Interviewer: The binder covers a mostly helical surface of a DUF2383 domain-containing protein from Rhodovulum, with acidic and basic patches and neighbouring loops.

The target: MSLPISRSTAEALEAAIQSHLLLRGRLRQAVQTGRAGISPEEASAQGGCDLDRLLGGGDLAAAARGARHVREIARSHAEFHACAGRILRLVADRRVGTAERALGVELRDISNRMIAEIEALQDELKAPTGA

The starting antibody Fv: VH: QVQLQQSDAELVKPGASVKISCKASGYTFTDHFMHWAKQKPEQGLEWIGYILPYDGSTKYNEKFKGKATLTADKSSSTAYMQLNSLTSEDSAVYFCKRGRRGHWGQGTTLTVSS VL: DIQMTQSPASLSVSVGETVTITCRASENIDDQLAWYQQKQGKSPQLLVYAANKLADGVPSRFSGSGSGTQYSLKINSLQSEDFGSYYCQHLLELPYTFGGGTRLEIK

How should we read the results?

Designer: Structures and binding effects alike are computed, not measured. H: and L: mark the binder's heavy and light chains, each numbered sequentially; unprefixed residues are the target's.

Interviewer: What do H:R101K and L:Y49T do?

Designer: The variant ranks far worse than the start. Lysine keeps the salt bridge to Glu119 but loses arginine's packing against it, and H:Arg100 leaves Ile17. Threonine drops tyrosine's faint contacts with Ala116 and Glu119. Charge alone may not suffice, though either change could be responsible.

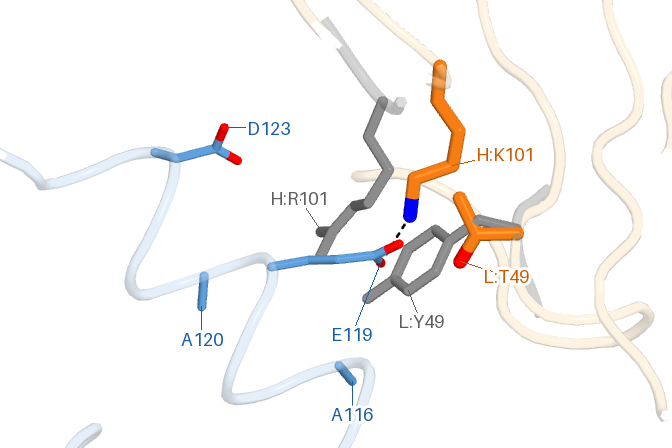
H:R101K and L:Y49T near Ala116 and Glu119, with old side chains gray, new ones orange and target residues blue. The close-ups each come from a single predicted structure, whose polar contacts are dashed; the text counts only contacts that most of the models share.

Interviewer: And H:R98G?

Designer: Predicted binding is greatly reduced. Glycine cannot replace arginine's salt bridge to Asp123, and the model finds no reliable placement for the variant. Added loop flexibility may also contribute.

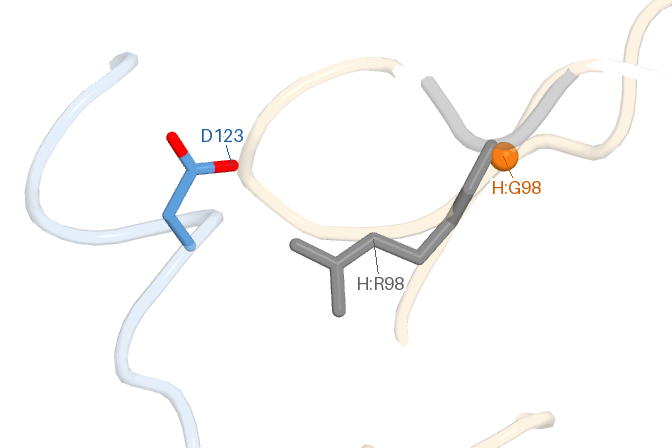
H:R98G beside Asp123, with the variant laid onto the earlier pose.

Interviewer: What about L:K53N?

Designer: It ranks better and becomes the current lead. Lysine rests against Ala116, whereas asparagine makes no lasting contact. Elsewhere, H:His32 gains packing and a backbone hydrogen bond at Leu125, and H:Phe33 reaches Ala10. Perhaps the shorter, neutral side chain lets the binder settle differently.

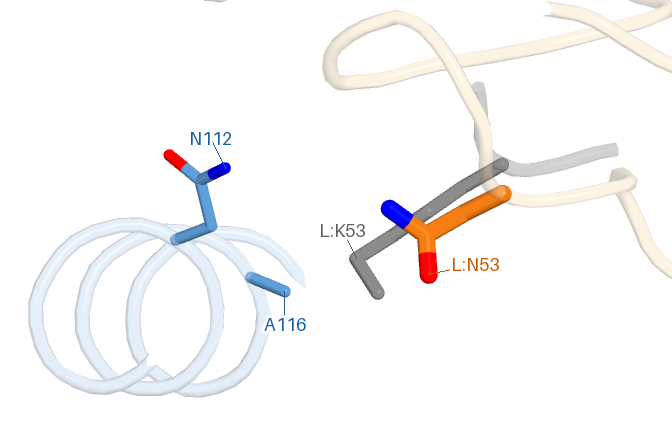
L:K53N near Asn112 and Ala116.

Interviewer: How do H:F33Y and H:S57D fare?

Designer: The calculation strongly disfavors them. Phenylalanine lies against Ala10, Glu11 and Glu14; tyrosine keeps only Glu14. Aspartate puts a negative charge near Glu11, which serine only grazes, so repulsion is plausible. Backbone hydrogen bonds to Leu125 and Ala127 also disappear.

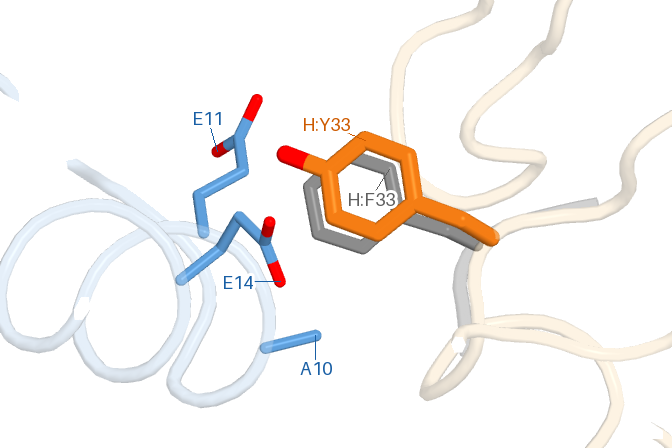
H:F33Y near Ala10, Glu11 and Glu14.

Interviewer: And H:F33H?

Designer: It ranks far worse. The smaller, more polar ring also keeps only Glu14, and H:His32 loses Leu125. A new salt bridge from H:Arg101 to Asp123 apparently cannot compensate.

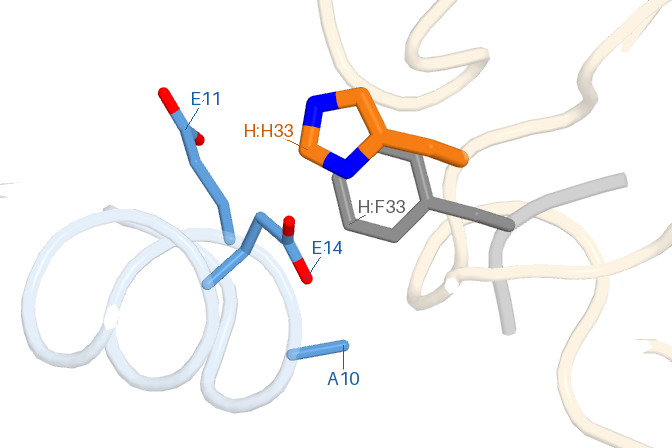
H:F33H near Ala10, Glu11 and Glu14.

Interviewer: What happens with H:D55L?

Designer: Predicted binding is essentially unchanged, so the current lead stays. Leucine removes a negative charge beside Glu11 and just brushes Ser6. H:Leu52 gains Ala10, but H:Thr28 loses its hydrogen bond to Ala127, possibly cancelling any benefit.

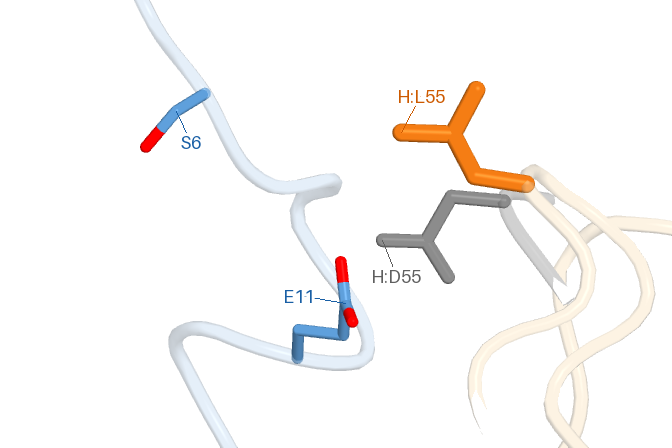
H:D55L near Ser6 and Glu11.

Interviewer: What about L:N28I with L:Q32Y?

Designer: By the model, this variant is much less likely to bind. The original asparagine sits against Arg28 and the glutamine against Leu21. Their greasier, bulkier replacements may fit poorly, but the pose is too uncertain to tell.

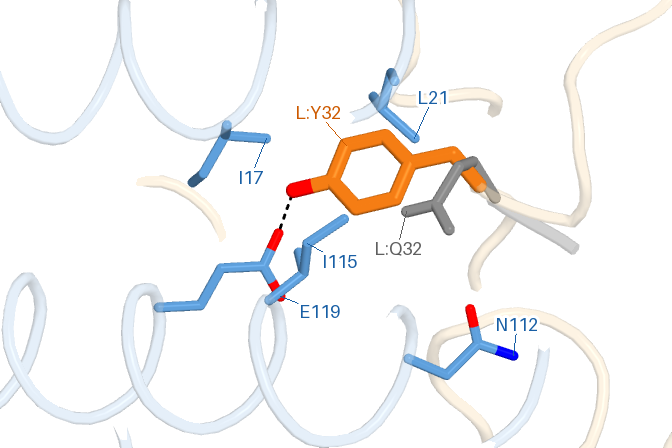
L:Q32Y near Ile17, Leu21 and Ile115.

Interviewer: And H:D31A with H:F33H?

Designer: The modelled interface improves, and both changes enter the current lead. Alanine keeps aspartate's contact with Leu125 and adds Ala127, while histidine retains only Ala10. H:Thr30 and H:Tyr54 reach Pro128, the tyrosine also meeting Thr129. Since H:F33H alone is disfavored, alanine seems to make the difference, alone or together with histidine. A small, uncharged side chain may let this largely nonpolar loop come closer.

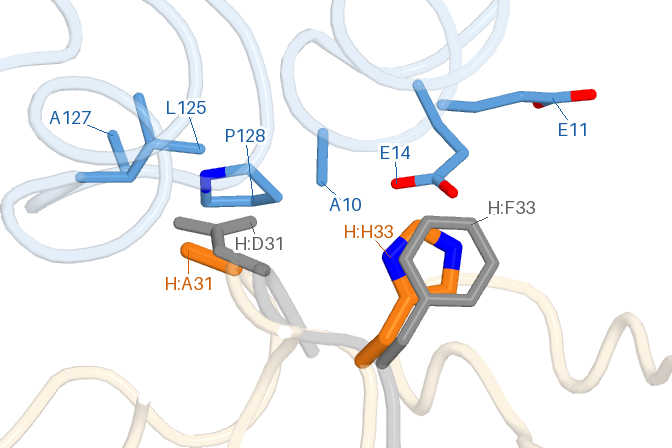
H:D31A and H:F33H with Ala10, Leu125, Ala127 and Pro128.

Interviewer: How about H:L52M with L:N53K?

Designer: That pair ranks far worse. Methionine presses against Glu11, which leucine only skims, and the restored lysine finds no steady partner. H:Thr30, H:Ala31 and H:His32 each lose a contact along the Leu125 to Pro128 loop. The reversal at L:53 is a suspect, given its earlier effect, but is not isolated here.

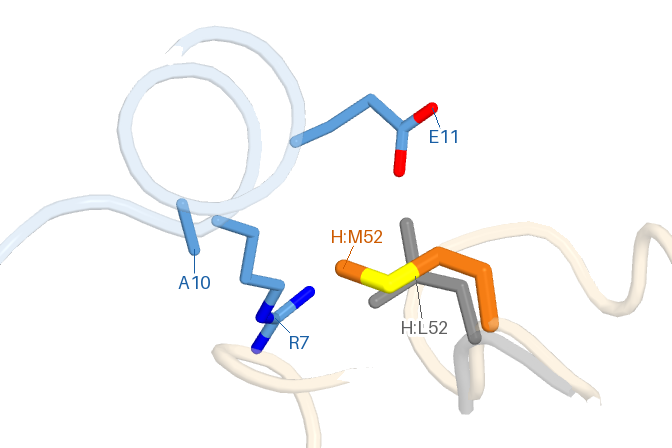
H:L52M near Arg7, Ala10 and Glu11, with the old binder laid onto the new pose.

Interviewer: What does H:T28D do?

Designer: The modelled interface deteriorates sharply. Aspartate still touches Lys126, but the hydrogen bond moves from that residue's backbone to Ala127's, and the same three loop contacts vanish. A nearby lysine is apparently not enough to make an acid welcome.

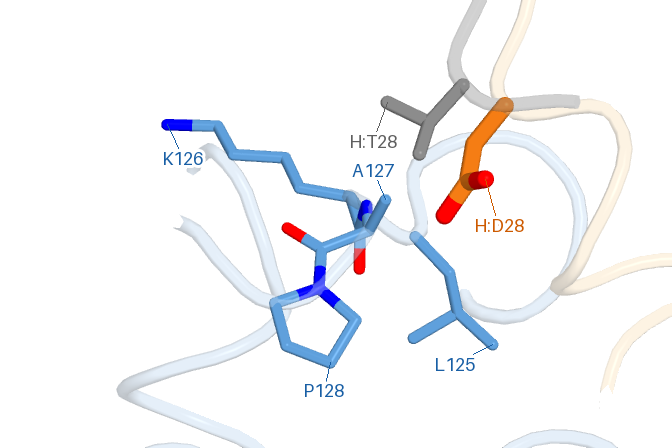
H:T28D beside Leu125, Lys126, Ala127 and Pro128.

Interviewer: And H:Y50Q with H:L52I?

Designer: Predicted binding is reduced. Glutamine loses tyrosine's light touch on Glu14, while isoleucine meets Glu11 more firmly than leucine. H:Thr28 rearranges, H:Ala31 leaves Ala127, and H:His32 loses its hydrogen bond to Leu125, which may outweigh the new packing.

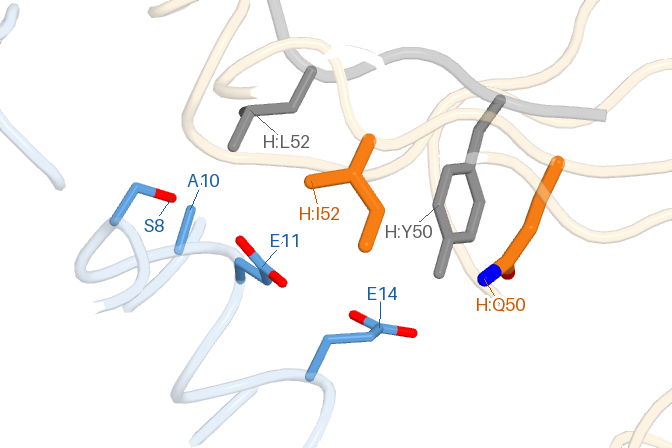
H:Y50Q and H:L52I near Glu11 and Glu14.

Interviewer: What about H:Y54D with L:L91Y?

Designer: They are heavily disfavored by the calculation. Aspartate hydrogen-bonds to Ser8 but loses Pro128 and Thr129, presumably lacking the ring's reach. The new light-chain tyrosine gives up leucine's marginal contacts with Gln18 and Leu21, and H:Thr28 lets go of Lys126.

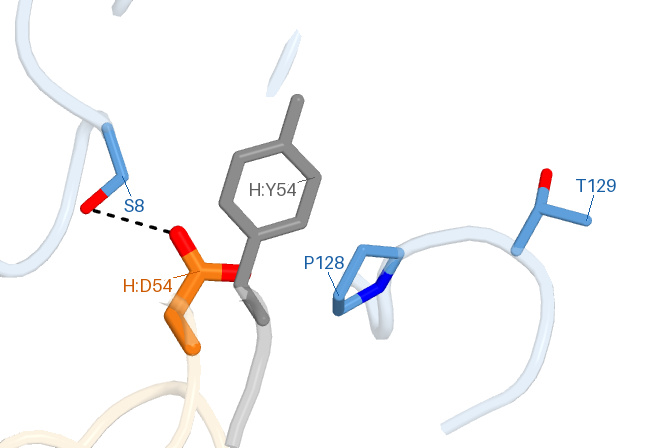
H:Y54D near Ser8, Pro128 and Thr129.

Interviewer: And H:L52M with L:L91R?

Designer: Predicted binding is improved, making this the current lead. Flexible methionine nestles against Ser8 and Glu11, both barely within leucine's reach. Arginine, like the leucine it replaces, only grazes Gln18 and Leu21, so its contacts explain little. The Asp123 salt bridge passes from H:Arg101 to H:Arg98. Methionine also appears in a disfavored pair, and neither change can take sole credit.

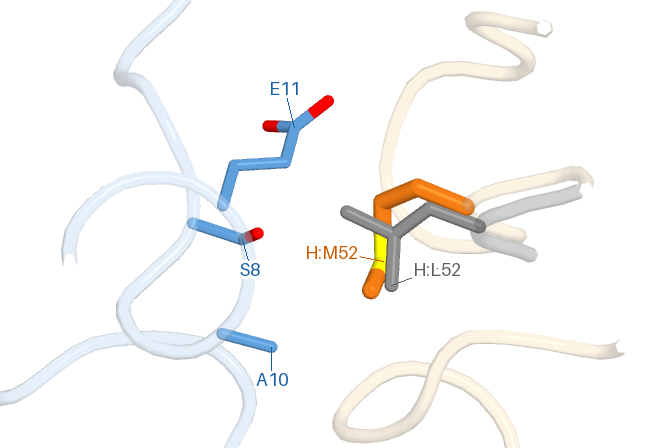
H:L52M near Ser8, Ala10 and Glu11.

Interviewer: How do H:R101T and L:L92I fare?

Designer: They rank far worse, with no dependable pose. H:Arg101 pairs with Glu119, lies against Ala120 and hydrogen-bonds to the Ala116 backbone, a combination that short, neutral threonine cannot supply. Isoleucine's different branching might also disturb leucine's fit against Leu21.

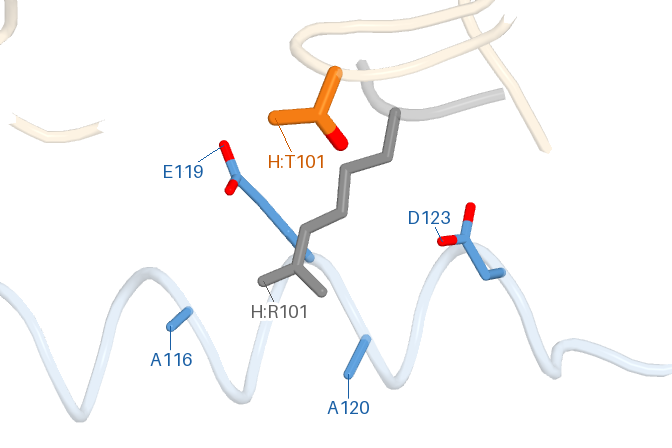
H:R101T near Ala116, Glu119 and Ala120.

Interviewer: What about H:A31L with H:M52Y?

Designer: The model makes this variant less likely to bind. Leucine keeps Leu125 but trades Ala127 for Arg7 and Lys126. Tyrosine keeps Glu11, swaps Ser8 for Ala10 and hydrogen-bonds to the Arg7 backbone. H:Thr30 loses Pro128 and H:Tyr54 loses Ser8, suggesting the added bulk displaces neighbours.

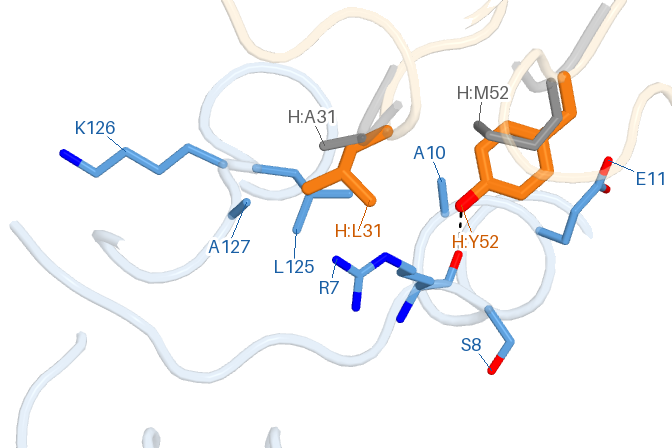
H:A31L and H:M52Y with Arg7, Glu11, Leu125 and Lys126.

Interviewer: Which design is best overall?

Designer: The one carrying L:K53N, H:D31A, H:F33H, H:L52M and L:L91R. It ranks far better than the start, with a confidently predicted interface.

Its sequence: VH: QVQLQQSDAELVKPGASVKISCKASGYTFTAHHMHWAKQKPEQGLEWIGYIMPYDGSTKYNEKFKGKATLTADKSSSTAYMQLNSLTSEDSAVYFCKRGRRGHWGQGTTLTVSS VL: DIQMTQSPASLSVSVGETVTITCRASENIDDQLAWYQQKQGKSPQLLVYAANNLADGVPSRFSGSGSGTQYSLKINSLQSEDFGSYYCQHRLELPYTFGGGTRLEIK

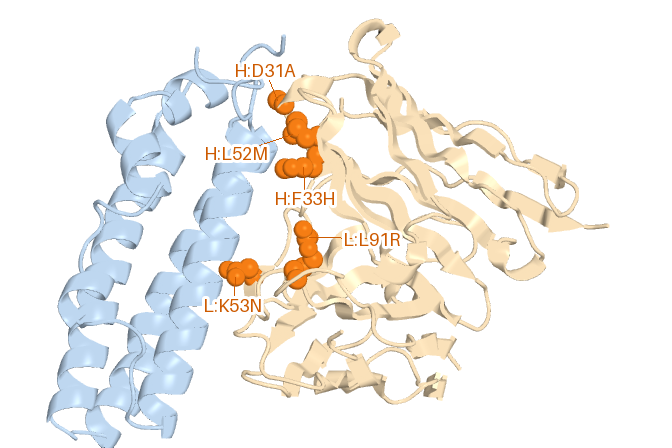
The whole final complex, with the target pale blue, the binder pale orange and changed side chains as orange spheres.

Interviewer: What does this target want from a binder?

Designer: The predictions favor arginines at H:98, H:100 and H:101, facing acidic Glu14, Glu119 and Asp123. L:Asp30 and L:Asp31, never varied, complement basic Arg24, Arg28 and Arg108, while L:Gln32 and L:Leu92 cover Leu21.

Along Leu125 to Thr129, they favor hydrogen bonds to the backbone from H:Thr28 and H:His32, an aromatic H:Tyr54, and small H:Ala31 paired with H:His33. Neutral asparagine is preferred to lysine at L:53, and H:Met52 is favored alongside L:Arg91.

They argue against replacing H:Arg98 or putting an acid at H:28. Less certainly, because these changes come in pairs, they discourage shortening H:Arg101, acids at H:54 or H:57, and extra bulk at H:31 and H:52.